Editing a minibinder against glyoxalase

The target was a glyoxalase, or possibly one domain of it. Its site combined a short helix, the faces of several strands and the neighbouring loops.

The target sequence: MFVNLPVESLPRSVAFFTALGFQFNPVYTDENATCLILGENIFAMLLVKPFFQGFSHKPVCDTASAAETITALAVDSRDEVDALIDKARAAGAQISSEAKDDGFMYQHGFADLDGRLWEIFHSSGTPG

The starting binder, 68 residues long: GRRRRRPRVVATYREGQYPDGETVYVATVIAYDRRGNPVGMQPFASEDEDRLRREADRAVRRAERALQ

Co-folded model of the target and the binder:
Amino acid sequence: MFVNLPVESLPRSVAFFTALGFQFNPVYTDENATCLILGENIFAMLLVKPFFQGFSHKPVCDTASAAETITALAVDSRDEVDALIDKARAAGAQISSEAKDDGFMYQHGFADLDGRLWEIFHSSGTPG
Amino acid sequence: GRRRRRPRVVATYREGQYPDGETVYVATVIAYDRRGNPVGMQPFASEDEDRLRREADRAVRRAERALQ
Repeated sequence: MFVNLPVESLPRSVAFFTALGFQFNPVYTDENATCLILGENIFAMLLVKPFFQGFSHKPVCDTASAAETITALAVDSRDEVDALIDKARAAGAQISSEAKDDGFMYQHGFADLDGRLWEIFHSSGTPG
Repeated sequence: GRRRRRPRVVATYREGQYPDGETVYVATVIAYDRRGNPVGMQPFASEDEDRLRREADRAVRRAERALQ
């Protein structure tokens, strides 16, 4: 899966997601675009806003003041949820309300530096 | 689906529009691994179709070199 996400500044977003521990694919990188690796076969193409606008007849959404999407990422443990949230906080993300623990689901969210919403979660494989 | 023994890079082309209705030419470069999984994608846009095709061709060659 590839998702195109508009960003205000590529250097800023690269620094942010690098601080969270993500990798980028330099082959698909230039002054307008870079490839954020979210998981196996899961990629986000980060595109500067003026460049992103060339792909849509609709205005680019202002995610600083409006919610459009929430990207949910599964991790392998509750500790990995907390570790990623701590890194996001240290990198300047706005951390959403307290972590939510339903026993079978442990989740916590943040807004990235463009205001886009992320939820980091771990689920146990066996309800009941 | 066919079995593939080497990676492949393709470009697709379309016309689009800016919000004001001006025409923009769009290309998407997609790279596939030996199993046929898409492993890379990069979009391009330009008001100049010839420039767009040159940019897409450059990106195809760059991706092909990286997948060797």

On one side of the site lay the target's Phe51, Gly54 and Phe55, which faced the binder's strands. On the other, the target loop from Pro26 to Thr29 met the binder's helix, with the target's Phe2 and Met45 nearby. Every structure and every effect on binding here came from computation, not experiment. Each variant was built on the best design so far, the baseline, and compared with it.

The first variant put alanine in place of Val24, tyrosine in place of Ala45 and leucine in place of Arg62. Its predicted strength of binding shrank sharply, and the model could not place it reliably. Arg62, on the binder's helix, had hydrogen-bonded to the backbone of the target's Pro26, Val27 and Thr29, which a leucine side chain cannot do. The other edits changed two residues facing the target's Gly54, so the blame could not be assigned.

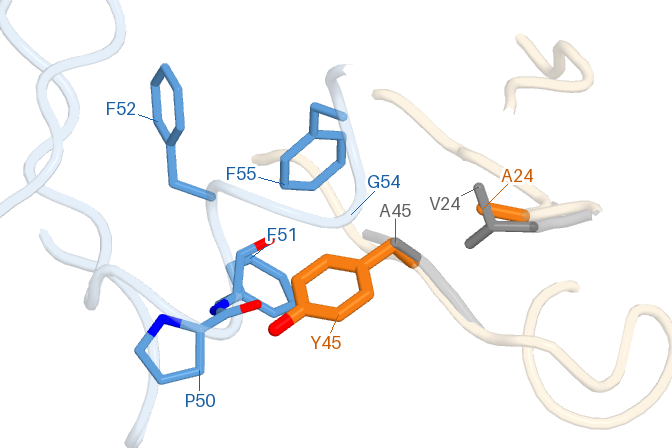
Tyrosine in place of Ala45 and alanine in place of Val24, overlaid on the earlier pose near the target's Phe51, Gly54 and Phe55, with old side chains gray, new ones orange and target residues blue. Throughout, dashed lines are the polar contacts of just the one model drawn; the discussion ignores those that don't recur across predictions.

Next came tryptophan in place of Gly40 and isoleucine in place of Phe44. From what the model said, these likely diminished binding greatly. Both original residues, on the binder's third strand, had only grazed the target. No trustworthy pose emerged, but there may have been too little room for tryptophan beside the target's Phe2 and Tyr28.

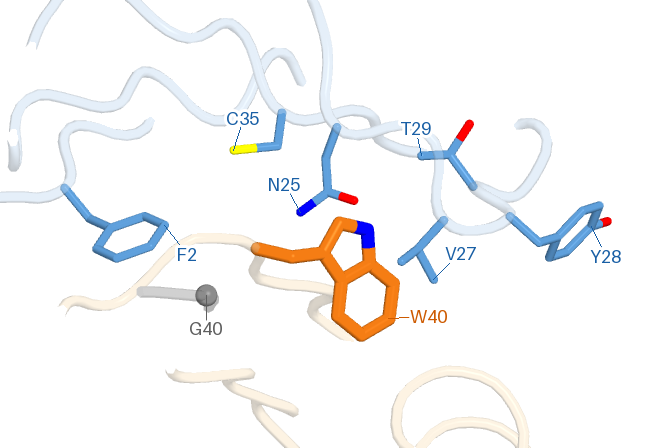
Tryptophan in place of Gly40, near the target's Phe2 and Tyr28.

With tyrosine in place of Pro19 and arginine in place of Ala45, predicted target engagement was reduced, and the pose became uncertain. Pro19 had rested against the target's Gln53 and His57, and Ala45 against its Gly54 and Phe55. Losing proline's rigidity could have mattered, as could bringing a charge to an aromatic patch.

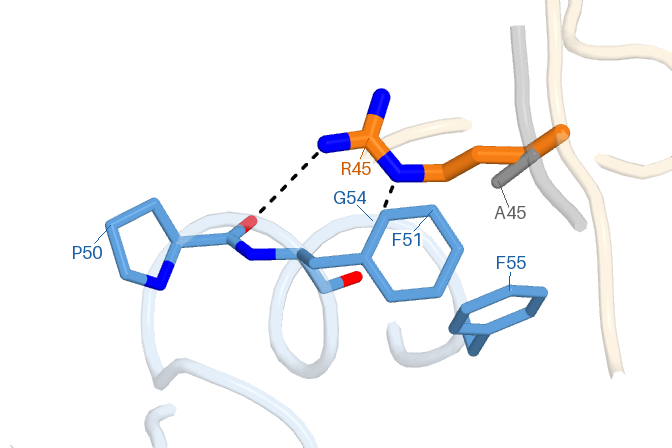
Arginine in place of Ala45, near the target's Phe51, Gly54 and Phe55.

The thing to know about histidine in place of Val24, with tryptophan in place of Gly40, was that the pair greatly weakened the modelled interaction. No convincing complex formed. Val24, on the second strand, had lain against the target's Gly54, where a polar ring might fit poorly. The recurrence of tryptophan also cast suspicion on bulk at binder position 40.

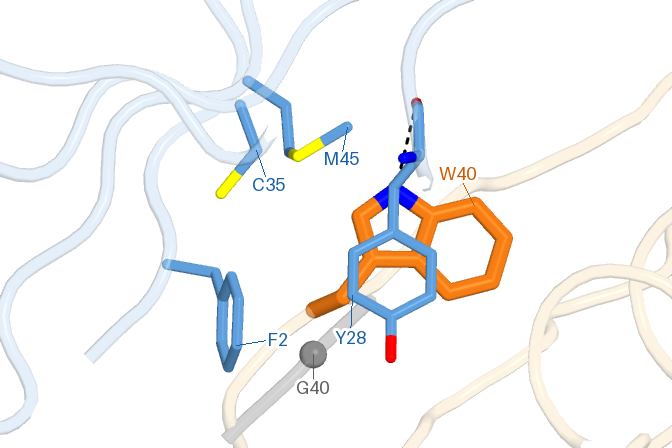
Tryptophan in place of Gly40, among the target's Phe2, Tyr28 and Met45.

What leucine in place of Val24 and methionine in place of Ala45 did to predicted binding was essentially nothing. Leucine still met the target's Gly54, while methionine kept alanine's contacts and reached the target's Phe51. However, the binder's Gln17 lost its backbone hydrogen bond to the target's His57, and the binder's Tyr18 left Gln53 and Gly54. Gains and losses may have cancelled, and the baseline stayed.

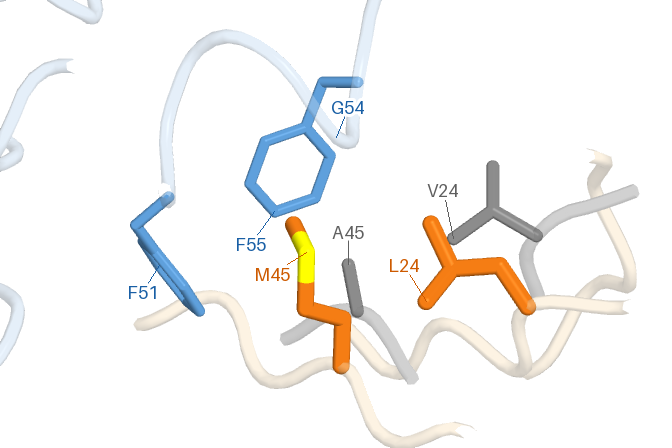
Methionine in place of Ala45 and leucine in place of Val24, beside the target's Phe51, Gly54 and Phe55.

For the variant with glutamate in place of Gln17 and serine in place of Pro19, the computed strength of binding fell. Its placement was unreliable. Gln17 had bonded to the target's His57 through its backbone, which glutamate could also do, so the added charge or a looser loop without proline seemed likelier causes.

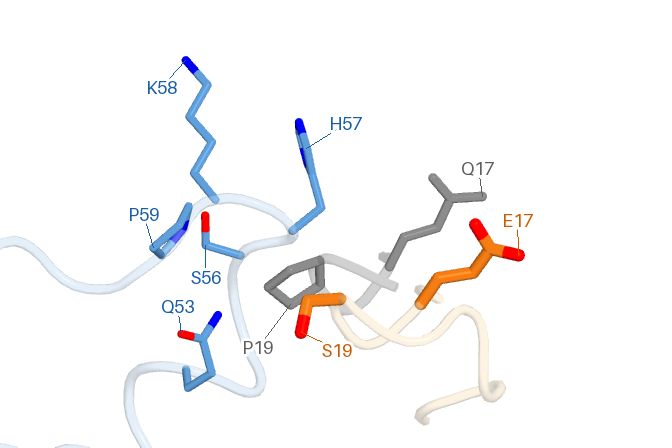
Serine in place of Pro19 and glutamate in place of Gln17, near the target's Gln53 and His57.

According to the model, leucine in place of Val26 and glycine in place of Ala63 likely did serious harm to binding, leaving no dependable pose. Val26 had touched the target's Phe55, and Ala63 its Tyr28. Leucine lacks the beta branch that suits a strand, while glycine removes a methyl group and tends to loosen a helix. Either could have contributed.

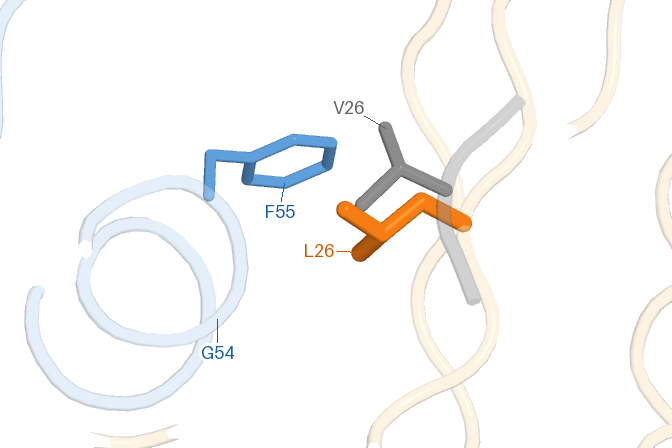
Leucine in place of Val26, near the target's Gly54 and Phe55.

With methionine in place of Ala31 and phenylalanine in place of Ala66, expected engagement dropped far below the baseline. These alanines had sat against the target's Tyr28 and Val27, respectively. Larger side chains may have held that loop away, though the model offered no firm pose to check.

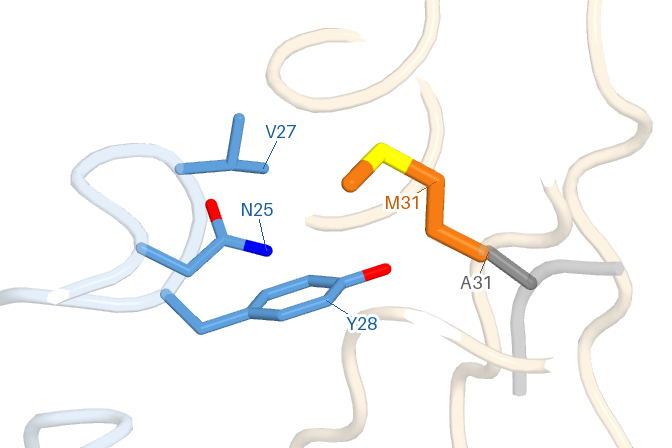
Methionine in place of Ala31, near the target's Val27 and Tyr28.

Then came arginine in place of Tyr18, valine in place of Ala31 and valine in place of Ala66. Together they severely weakened the predicted interaction, and the binder found no settled position. The edits removed a ring that had covered the target's Gln53 and Gly54, and enlarged the same two alanines. Even modest growth there might have been too much, but the arginine clouded that inference.

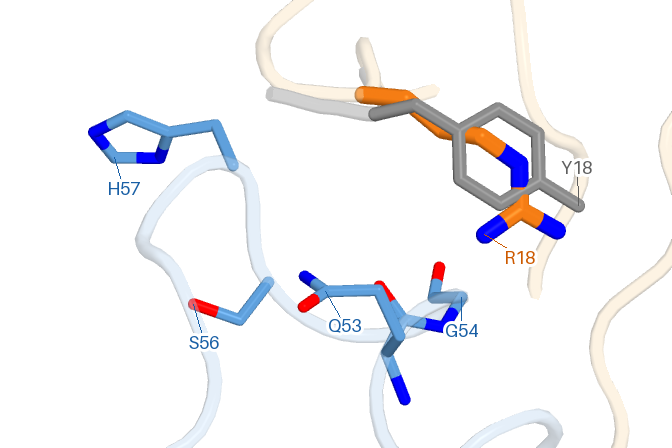
Arginine in place of Tyr18, overlaid on the earlier pose near the target's Gln53 and Gly54.

What alanine in place of Phe44 and glutamine in place of Ala45 did to predicted binding was improve it. Glutamine gave up the contact with the target's Gly54, but lay against Phe51 and Phe55 and hydrogen-bonded to the Phe51 backbone. Its methylenes suit aromatic neighbours, and its amide can satisfy a backbone group. Binder position 44 remained peripheral. The binder's Pro43 gained contact with the target's Ala33 and Phe51, while the binder's Gln42 left the target's Met45. The new hydrogen bond was a plausible contributor, and both edits entered the baseline.

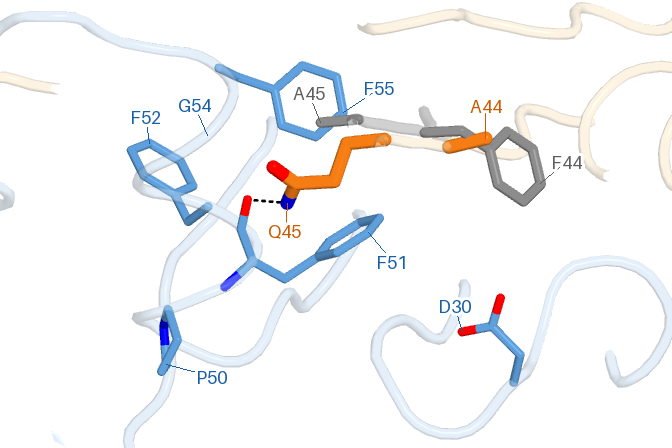
Glutamine in place of Ala45 and alanine in place of Phe44, beside the target's Phe51 and Phe55.

For glutamate in place of Met41 and tyrosine in place of Arg62, the modelled strength of binding shrank steeply, with no credible pose. The binder's Met41 had nestled against the target's Phe2 and Met45, an oily setting for a carboxylate. Tyrosine, meanwhile, could hardly reproduce arginine's spread of hydrogen bonds to the target loop.

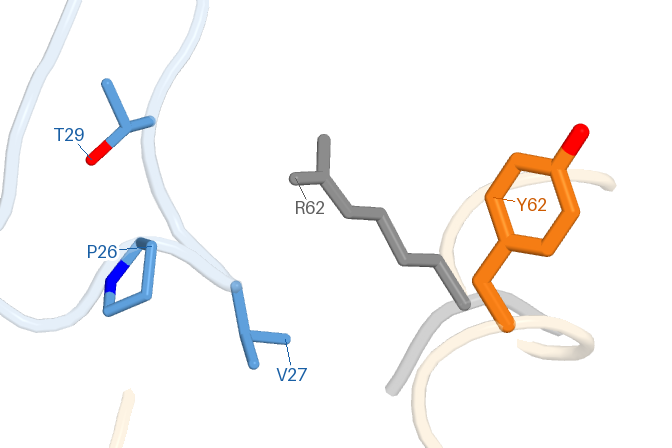
Tyrosine in place of Arg62, overlaid on the earlier pose near the target's Pro26, Val27 and Thr29.

The next variant had threonine in place of Val26, histidine in place of Gln42 and lysine in place of Glu55. From what the model said, it likely enhanced binding. Threonine, shaped much like valine, still met the target's Phe55, and histidine kept the hydrogen bond to its Asp30. Binder position 55, on the helix, made no lasting contact either way. The binder's Arg14 lost its hydrogen bond to the target's Phe55 backbone, and its Pro43 left the target's Ala33. The contacts did not explain the gain, but all three edits were carried forward.

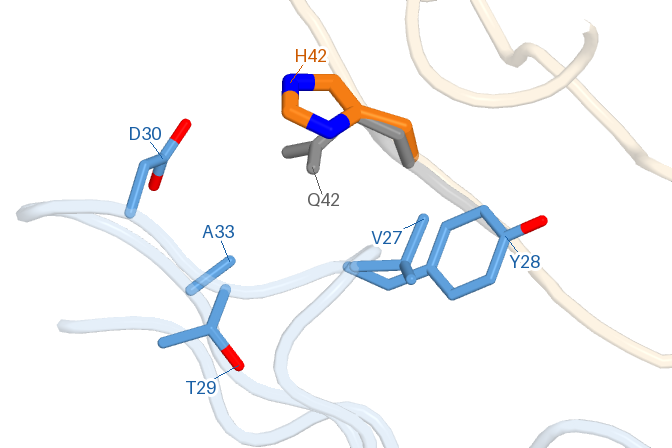
Histidine in place of Gln42, near the target's Tyr28 and Asp30.

With serine in place of Tyr18 and methionine in place of Ala31, predicted engagement was heavily reduced and the pose was unresolved. Serine was probably too short to cover the target's Gln53 and Gly54, and methionine may have crowded its Tyr28.

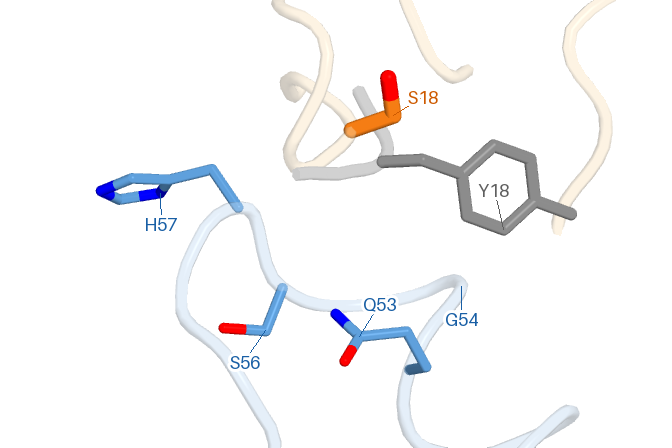
Serine in place of Tyr18, near the target's Gln53 and Gly54.

The thing to know about alanine in place of Pro38 and leucine in place of Pro43 was that they strengthened the computed interaction. Leucine met the same target residues as proline had, Leu47, Phe51 and Phe55, but may have filled that hydrophobic patch better or suited the strand more. Alanine only brushed the target's Phe2, where proline had made firm contact. The binder's His42 lost its hydrogen bond to the target's Asp30, and its Arg62 lost the one to Thr29. This pair joined the baseline.

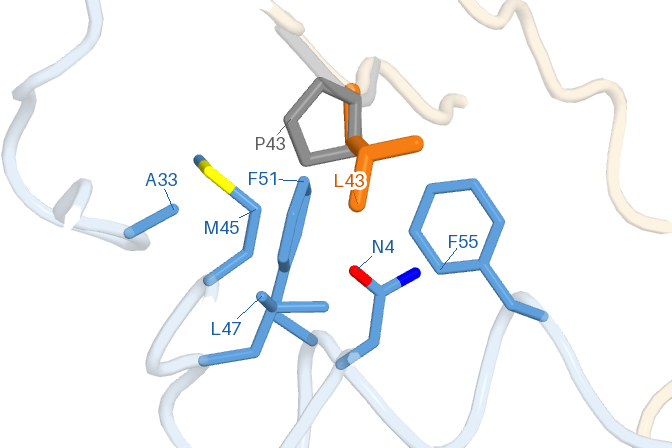
Leucine in place of Pro43, beside the target's Leu47, Phe51 and Phe55.

What tyrosine in place of Pro19, tryptophan in place of Gly40 and tryptophan in place of Gln45 did to expected binding was reduce it drastically. The model could not seat the binder with any certainty. Large rings had displaced the loop proline, the glycine near the target's Phe2, and the amide bonded to its Phe51 backbone. Crowding was plausible, though no single edit was isolated.

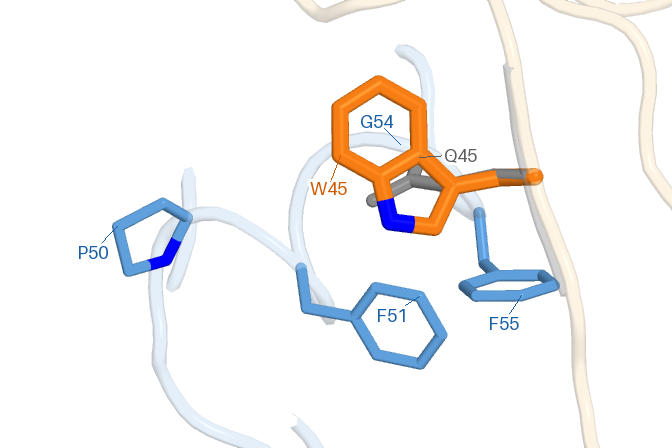
Tryptophan in place of Gln45, overlaid on the earlier pose near the target's Phe51 and Phe55.

For proline in place of Arg3, leucine in place of Pro19 and methionine in place of His42, the predicted strength of binding declined. Binder position 3 stayed clear of the interface. Leucine kept proline's contacts and reached the target's Lys58 and Pro59, while methionine settled against its Tyr28. Yet the binder's Tyr18, Val24 and Ala63 lost the target's Gln53, Gly54 and Tyr28, respectively. New local contacts may have come at the expense of the overall fit.

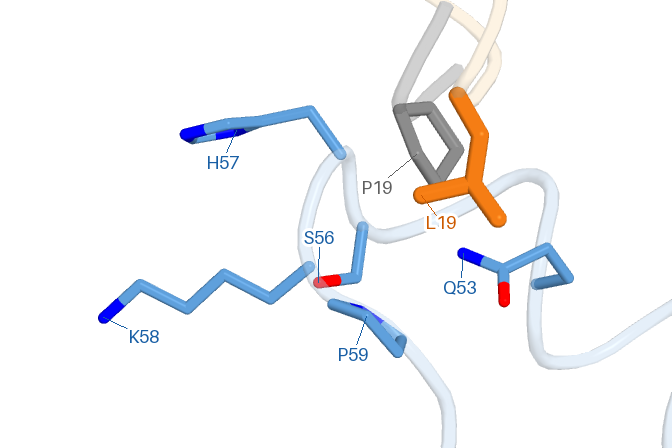
Leucine in place of Pro19, near the target's Gln53, His57, Lys58 and Pro59.

By the model's account, phenylalanine in place of Tyr18, glutamate in place of Ala27 and leucine in place of Gln45 likely diminished binding. Phenylalanine kept the target's Gly54 but lost Gln53, and glutamate lacked alanine's faint touch on Phe55. Leucine lay against the target's Phe51, Gly54 and Phe55, but could not hydrogen-bond. The binder's Pro19 also left the target's His57, and its Val24 left Gly54. Hydrophobic contact alone seemed a poor substitute for the amide, although the other edits may have shared the cost.

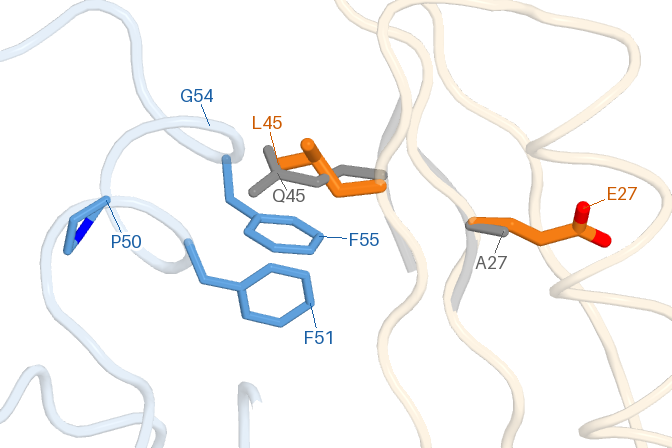
Leucine in place of Gln45 and glutamate in place of Ala27, near the target's Phe51, Gly54 and Phe55.

With leucine in place of Val24 and alanine in place of Met41, modelled engagement fell far short of the baseline, and no reliable pose remained. The same leucine had appeared in an earlier, neutral variant, so suspicion fell mainly on alanine, probably too short to reach the target's Phe2 and Met45.

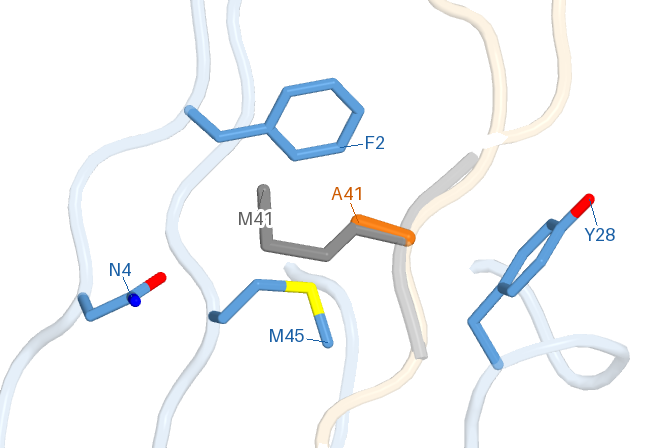
Alanine in place of Met41, overlaid on the earlier pose near the target's Phe2 and Met45.

Then came arginine in place of Glu15 and serine in place of Asp48, which strengthened the predicted interaction. Neither position, one on the first strand and one in a loop, held a steady target contact before or after, so contacts offered no explanation. Both edits made the binder more positive, which might have acted at a distance. Both were kept.

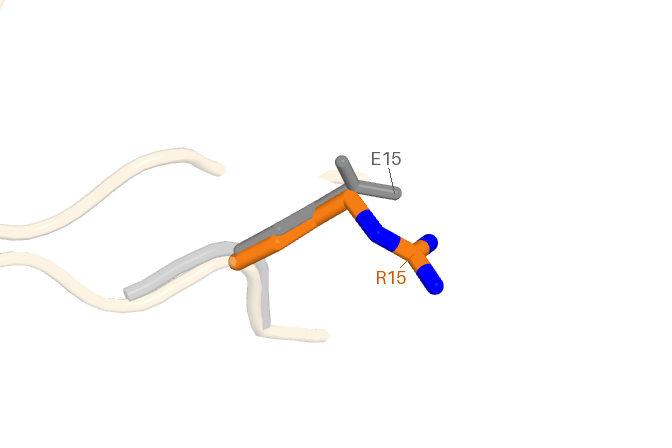
Arginine in place of Glu15, with no target residue close enough to be drawn.

That variant was the best overall, with a confidently modelled interface and much better predicted binding than the start. It had accumulated Arg15, Thr26, Ala38, His42, Leu43, Ala44, Gln45, Ser48 and Lys55.

The final sequence: GRRRRRPRVVATYRRGQYPDGETVYTATVIAYDRRGNAVGMHLAQSESEDRLRRKADRAVRRAERALQ

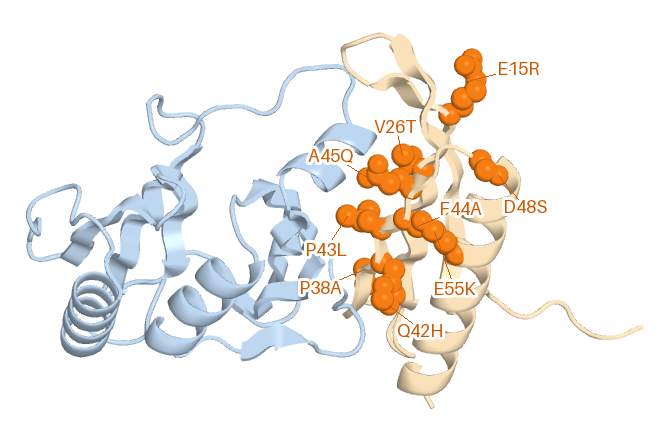
The whole final complex, with the target pale blue, the binder pale orange and the side chains that differ from the start shown as orange spheres.

So what did this target want? Because edits always came in groups, the preferences remained inferences. The predictions favored a binder whose third strand offered hydrophobic side chains: Met41 against the target's Phe2 and Met45, and Leu43 against its Leu47, Phe51 and Phe55. Beside them, they favored glutamine at binder position 45, able both to lie on those rings and to bond to the Phe51 backbone. The binder's compact Val24 and Thr26 met the target's Gly54 and Phe55, while its aromatic Tyr18 and rigid Pro19 covered the stretch from Gln53 to His57. On the binder's helix, the predictions favored Arg62 for bonding to the backbone of the target's Pro26 and Val27, with small alanines at 63 and 66 against that loop.

The things to avoid, by the same predictions, were tryptophan at binder position 40, larger residues at 31 and 66, a charged or shortened side chain at 41, large rings or arginine at 45, and replacement of Tyr18, Pro19 or Arg62.